The target was a substrate-binding domain-containing protein from an Actinomycetota bacterium, possibly just one domain of it. The site combined a strand near its N-terminus, the largely nonpolar face of a helix near its C-terminus, and a neighboring patch with polar residues.

Target sequence: MPIVITGTPHSRSDFPFVDTDSFGGAHAATKHLFSRGCKQVGIITGDIDTTAGAARLDGYNQAYRESGHVPSKKLIASGDWSMESGRAAMARLLEKAEGIDGVFASNDLMAVGAMAAIEEAGLRVPEDIKIIGFDDSVVAQTARPALTSVRQDIVALGEAAAELMIAQLRGEEVQPRILKSDLVIRETT

The starting design was a 64-residue minibinder: MKSKTEVEVLPGVVLFNFYPESGKGNTFLLIVPVREEDVDDEELVRKILLMFSTVFEVLKRELD

Structure prediction before any mutation:
């Protein structure tokens, strides 16, 4: 019976998986913020006990290592993927991270929550703080300003999963598929 | 027999089963880990359904 899992497992799995390159996407998002002139870039993490959450934090950290800018624990705030957690995390960043001018939020919902917190503080996106999300969901398109986001191609993931299933049916050797993510630039950067 | 799909929602996971028209010996399973607190997230549900639809279309095209 062909079986495929979505998402990267924590440990070795007997079944192949398909996933989006969370590390590469978060790395590209953070580099983009630096390229737009940000000097103090924060991150709102999702659940770092998930492989996606951990990989996005790792991508952010790698972009910092390459940048010549100085990282700080004050620039890291935890969320839980929800819009409200993004709002609360951004409020904490505004309180503790003086001079913050860019934020990578680990998903779009938290990014929109963060935008609300920025507005409540009397600041503007992108003029005072630039922000990037992750997913390229409907929310990224409908937000105002429209949200720059890392795209997860759901159709491509489904196609890859079906291809792995067919390969398994044919007795072919299969490997996990990690799909490249694309940065979709809108109005928040 | 027509091809058939079943969706099963369990704690921590959504399962998508595909049964080809042949009806014999070949069941396909997509395992989608989903936190219980996220099952009411409309955007997540929409993405999962789009993925299931995509898998169904490819498998039906290639196998039936």
């Amino acid at each position: 019976m062909p079986i495929v899992i979505t998402g990267t497992p924590h440990s070795r799995s007997d079944f192949p998986f398909v996933d989006t390159d969370s590390f590469g996407g978060a790395h590209a998002a953070t580099k983009h913020l630096f390229s737009r002139g940000c000097k103090q870039v924060g991150i709102i993490t999702g659940d770092i006990d998930t492989t996606a959450g951990a990989a996005r934090l790792d991508g952010y950290n790698q972009a910092y290592r390459e940048s010549g800018h100085v990282p700080s624990k004050k620039l890291i705030a935890s969320g839980d993927w929800s819009m409200e957690s993004g709002r609360a995390a951004m409020a904490r960043l505004l309180e503790k991270a003086e001079g913050i001018d860019g934020v990578f939020a680990s998903n779009d919902l938290m990014a929109v929550g963060a935008m609300a917190a920025i507005e409540e503080a009397g600041l503007r996106v992108p003029e005072d703080i630039k922000i990037i999300g992750f997913d390229d969901s409907v929310v990224a398109q409908t937000a105002r300003p429209a949200l720059t986001s890392v795209r997860q191609d759901i159709v491509a993931l489904g196609e890859a999963a079906a291809e792995l299933m067919i390969a398994q049916l044919r007795g072919e050797e299969v490997q996990p598929r990690i799909l490249k993510s694309d940065l979709v630039i809108r109005e928040t950067t | 027999m027509k091809s058939k799909t079943e969706v099963e929602v369990l704690p921590g996971v959504v399962l998508f089963n595909f049964y080809p028209e042949s009806g014999k010996g070949n069941t396909f399973l997509l395992i989608v880990p989903v936190r219980e607190e996220d099952v009411d997230d409309e955007e997540l549900v929409r993405k999962i359904l789009l993925m299931f639809s995509t898998v169904f279309e490819v498998l039906k095209r290639e196998l039936d």

The binder's third strand paired with the target's N-terminal strand, with Leu29 and Ile31 making backbone hydrogen bonds to target Pro2, Val4 and Thr6. The binder's helix lay along the target helix spanning Ile154 to Leu169. Every structure and effect described here was computed, and none was measured. Each variant was made from the best design so far, called the parent.

## Variant 1: F28D/L50F/M51F/V58R

F28D/L50F/M51F/V58R came out far behind in the prediction. In the parent, Phe28 lay against target Pro2, Met165 and Leu169, while Leu50, Met51 and Val58 lined the target helix. The mutations put charges at two nonpolar positions and bulky rings at the other two. The variant could not be placed reliably on the target, and no single mutation could be blamed.

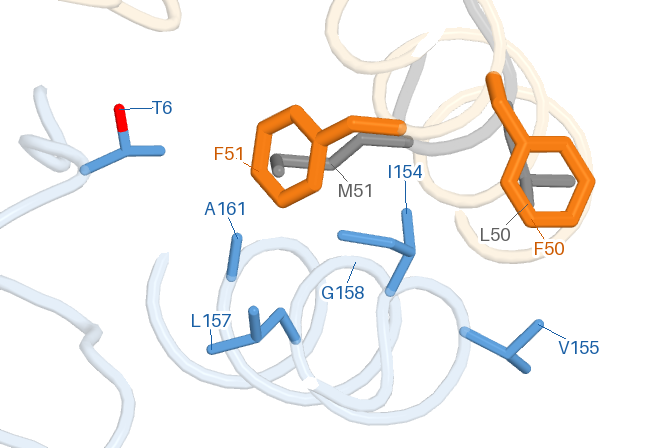
M51F and L50F, with old side chains in gray, new ones in orange, and target residues including Thr6, Ile154 and Val155 in blue. Dashes in these pictures mark polar contacts in a single prediction; a bond that most other predictions lack is treated as absent in the text.

## Variant 2: L30I

L30I was predicted to be very harmful. From the binder's pairing strand, Leu30 had reached target Val4, Thr6 and Met165. Isoleucine kept only Met165, although the backbone of binder Ile31 gained a hydrogen bond to Thr6. The two side chains are equally large, so isoleucine's branch next to the backbone may have been the wrong shape here.

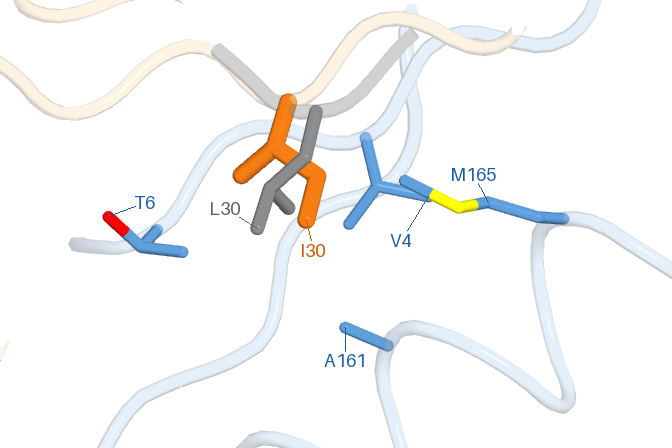
L30I beside target Val4, Thr6 and Met165.

## Variant 3: N26Q/L30M/E43T/E62Q

With N26Q/L30M/E43T/E62Q, the design fell behind in the prediction. The glutamines preserved contacts with target Leu169 and Ile166, but Met30 lost Val4. On the binder helix, Glu43 had contacted target Ser137 and Val138 and hydrogen-bonded to the Val138 backbone, whereas Thr43 only grazed Ser137. Either loss could have outweighed a new contact between binder Phe18 and target Met165.

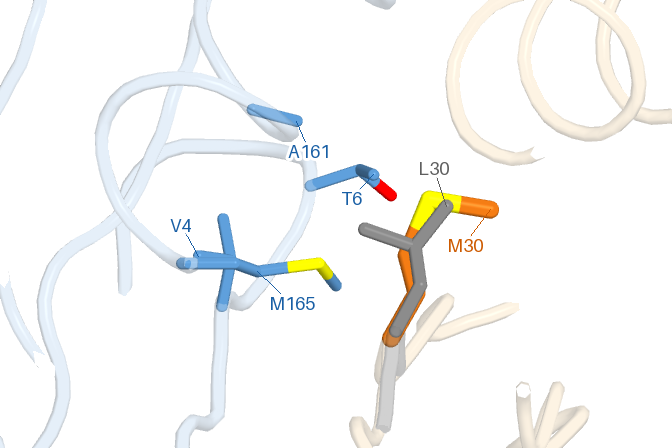
L30M with target Val4, Thr6 and Met165.

## Variant 4: F28Y/L30I/L50I/M51A

The prediction put F28Y/L30I/L50I/M51A far behind the parent, and gave no dependable arrangement of the complex. Alanine removed most of the side chain with which Met51 had reached target Thr6, Ile154 and Leu157, and Tyr28 brought a hydroxyl to a nonpolar contact. However, L30I had been very harmful alone, so the cost of the other mutations remained unknown.

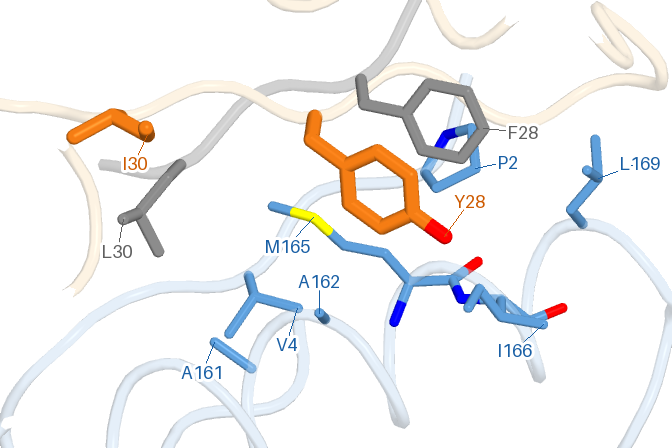
F28Y and L30I laid onto the parent's pose, near target Pro2, Val4, Met165 and Leu169.

## Variant 5: R35Q/E43Y/K47V/L50T

Together, R35Q/E43Y/K47V/L50T were predicted to be harmful. The binder lost the hydrogen bonds from Arg35 and Glu43 to the backbones of target Asp80 and Val138, along with the salt bridge from Lys47 to Asp135. Tyr43 rested against target Asp135 and Ser137, while Thr50 kept Ile154 but lost Val155. The missing polar links and thinner packing were both plausible causes.

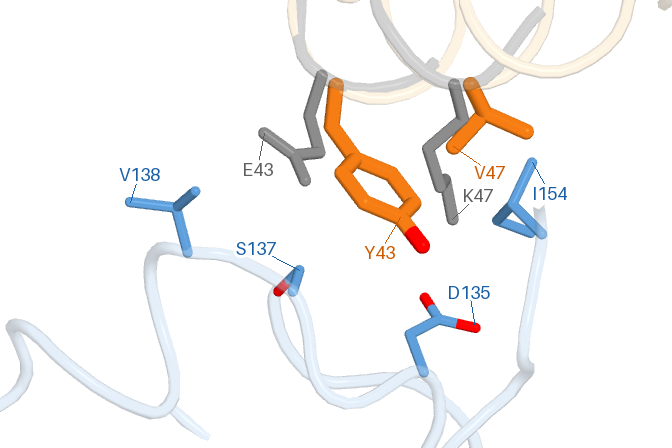
E43Y and K47V near target Asp135, Ser137, Val138 and Ile154.

## Variant 6: R46K

R46K was predicted to be harmless, finishing about level with the parent, and was not kept. Arg46 on the binder helix had only brushed target Val138, and lysine made no lasting contact. Binder Met51 also lost target Ile154. Keeping the charge at a peripheral position probably disturbed little.

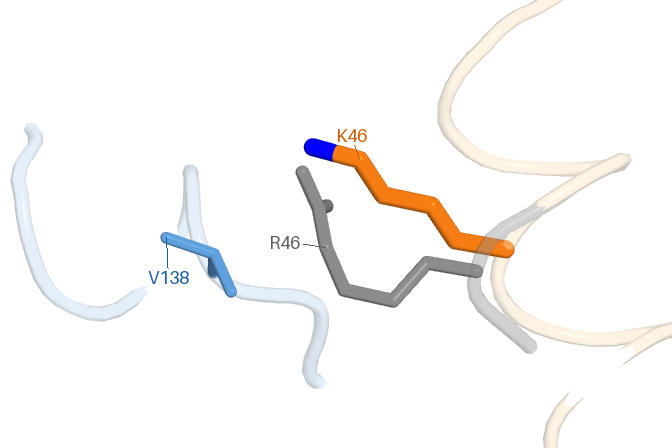
R46K next to target Val138.

## Variant 7: T27K

T27K came out ahead in the prediction and became the new parent. In the loop before the binder's pairing strand, threonine and lysine both lay against target Met1. Elsewhere, binder Asn26 lost target Leu169, and binder Leu29 lost Met1. These contacts did not explain the gain.

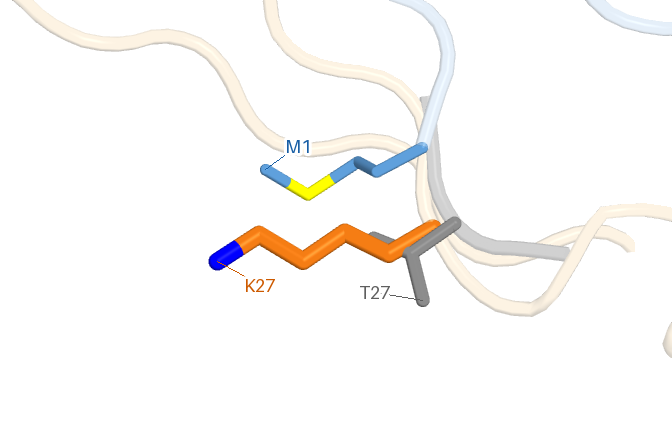
T27K beside target Met1.

## Variant 8: E43S

E43S was predicted to be harmful. In the new parent, Glu43 rested against target Ser137, which the shorter serine scarcely reached. The mutation removed both reach and a negative charge from the start of the binder helix, and either might have mattered.

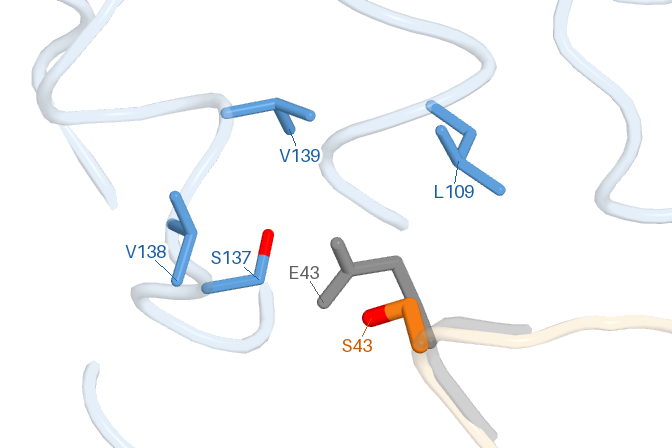
E43S with target Leu109, Ser137, Val138 and Val139.

## Variant 9: E43M

E43M also came out behind in the prediction. Methionine exchanged the contact with target Ser137 for nonpolar ones with Leu109 and Val139. With both a short and a long neutral side chain doing worse, length alone seemed less important than an acidic group beside Ser137.

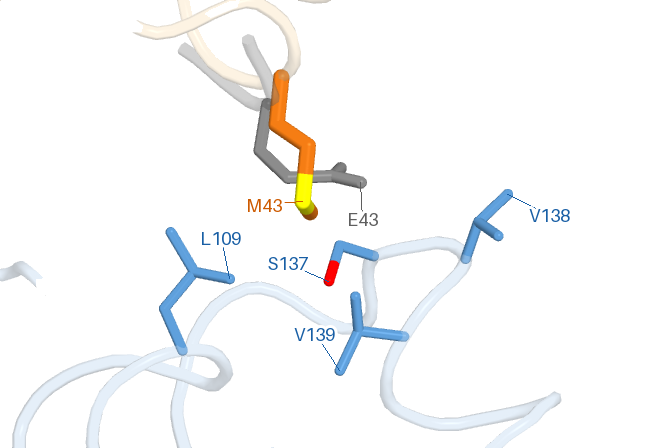
E43M among target Leu109, Ser137 and Val139.

## Variant 10: G25Y

The prediction left G25Y far behind. Gly25, in a binder loop, had lightly touched target Pro2 and Leu169, while tyrosine found no stable partner. Binder Asn26, Leu29 and Ile31 actually gained contacts, so the interface offered little explanation. Glycine permits backbone angles that other residues resist, and the loop may have needed them.

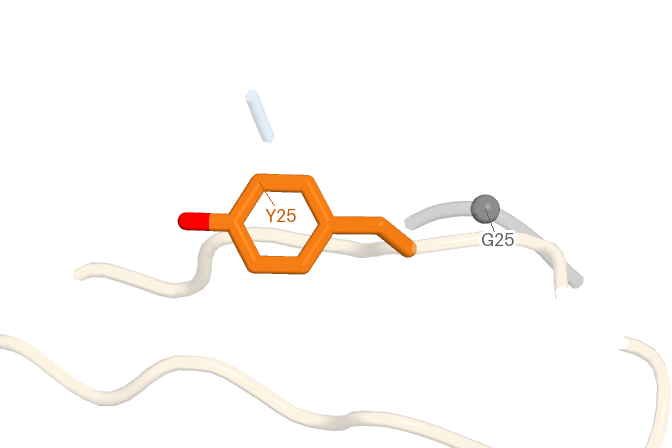
G25Y, with the old binder laid onto the new pose.

## Variant 11: V58E

V58E was predicted to be strongly harmful. Val58 on the binder helix had sat against target Ala162. Glutamate kept that contact but brought its negative charge close to target Glu159, making repulsion a likely cause.

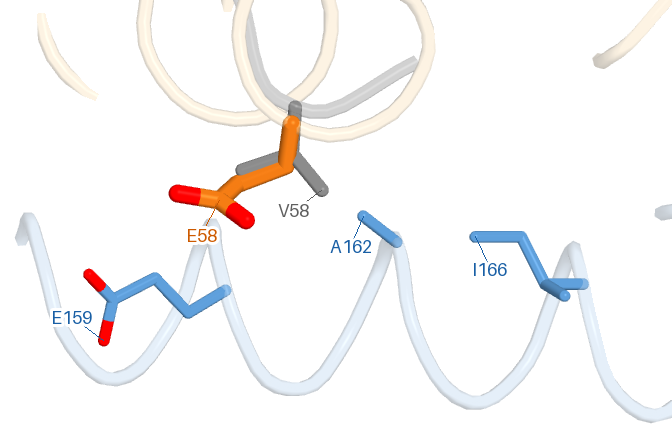
V58E facing target Glu159, Ala162 and Ile166.

## Variant 12: V55I

V55I finished behind the parent in the prediction. Binder Val55 had contacted target Gly158 and Met165, and isoleucine added Ala161 and Ala162, with further gains elsewhere. More contacts did not make a better design. The target's glycine and alanines allow helices to approach closely, and the extra carbon may have crowded that fit.

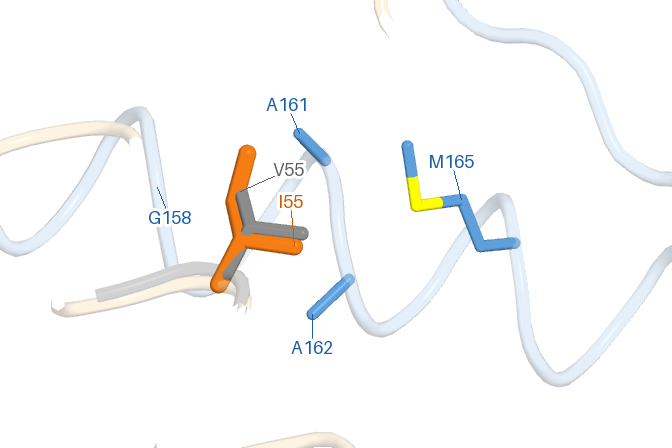
V55I against target Gly158, Ala161, Ala162 and Met165.

## Variant 13: S22D/E43D/K47R/F56D

S22D/E43D/K47R/F56D was predicted to be helpful, and all four mutations joined T27K in the parent. Binder Lys47 had by now been contacting only target Ile154, and arginine kept this while forming a salt bridge with Asp135. Asp43 retained both the negative charge and the contact with target Ser137.

Binder positions 22 and 56 had no persistent target contact before or after. Elsewhere, binder Phe18, Asn26 and Leu29 gained contacts, while Leu59 lost target Ala162. The salt bridge was a tempting explanation, but no variant tested K47R alone.

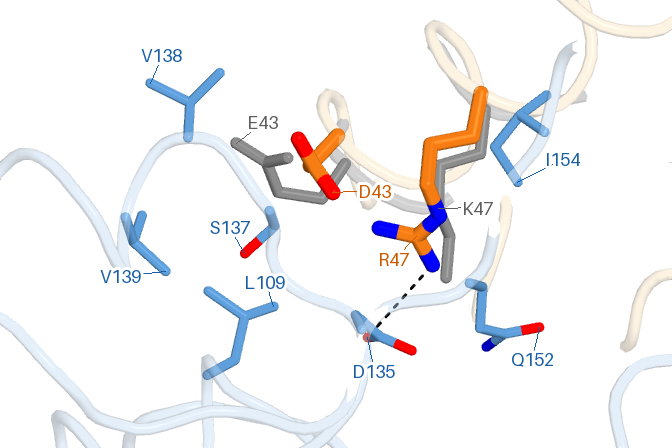
K47R and E43D near target Asp135, Ser137, Val138 and Ile154.

## Variant 14: L29F/D41E/R47L/T54D

L29F/D41E/R47L/T54D came out far behind in the prediction, with no trustworthy placement on the target. Leu47 could not form arginine's salt bridge, and Asp54 put an acid where threonine had met target Val155, Gly158 and Glu159. Phe29 enlarged a strand residue that had fitted against target Met1 and Ile3, while Glu41 lengthened a loop residue that had skimmed Leu109. Their effects could not be separated.

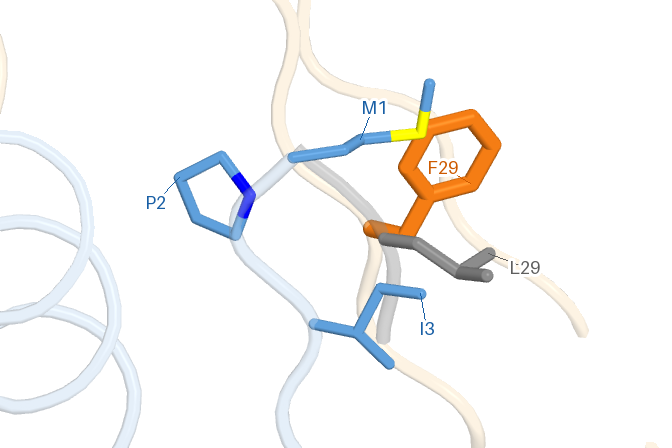
L29F beside target Met1, Pro2 and Ile3.

## Variant 15: G23E

G23E moved the design ahead in the prediction and was kept. Neither residue at this binder loop position made a lasting target contact. On the binder helix, Leu59 regained target Ala162 and Leu63 reached Ile166. Meanwhile, binder Phe18 lost Met165, and Leu30 lost Thr6 and Met165. The benefit was presumably indirect, and these mixed changes did not reveal its source.

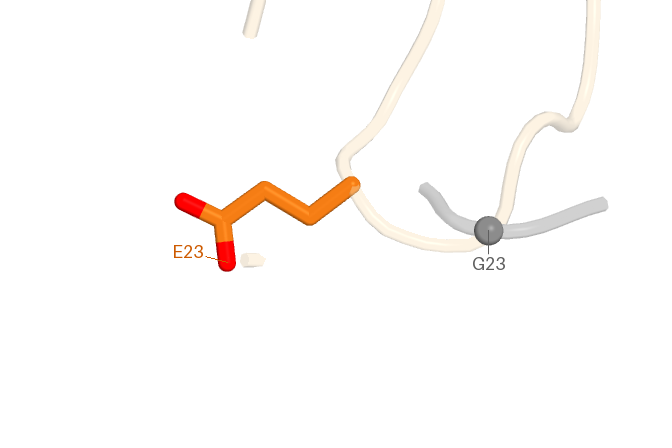
G23E, with the old binder superimposed on the new pose.

## The resulting design

Variant 15 was the best overall, and came out far ahead of the starting design in the prediction. It carried S22D/G23E/T27K/E43D/K47R/F56D.

Final sequence: MKSKTEVEVLPGVVLFNFYPEDEKGNKFLLIVPVREEDVDDEDLVRRILLMFSTVDEVLKRELD

In its confidently modelled interface, binder Asp43 hydrogen-bonded to the backbone of target Val138, and Arg35 lay against target Trp81. Arg47 still contacted target Ile154, but its salt bridge was absent, another reason not to credit that link alone.

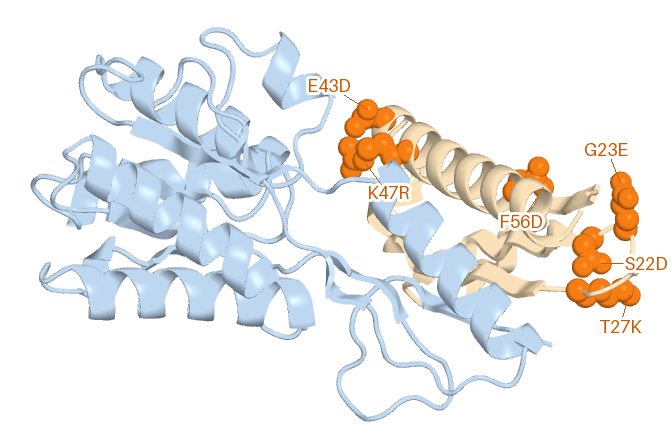
The final complex, with the target in pale blue, the binder in pale orange, and side chains that differ from the start as orange spheres.

## What this target wanted

The predictions favored a binder strand paired with the target's N-terminal strand through Leu29 and Ile31. Alongside that pairing, Phe28 covered target Pro2, Met165 and Leu169, and leucine at position 30 reached Val4. On the binder helix, Leu50, Met51, Leu59 and Leu63 supplied nonpolar packing, while compact, uncharged Thr54, Val55 and Val58 faced the stretch around target Gly158 and Ala162. Near target Asp135 and Ser137, the favored designs had an acid at binder position 43 and a long basic side chain at 47.

The single mutations to avoid were isoleucine at 30 or 55, serine or methionine at 43, tyrosine in place of Gly25, and glutamate at 58, next to target Glu159. Every predicted improvement kept the nonpolar residues at the center of the interface and placed charged residues at its edges or away from it.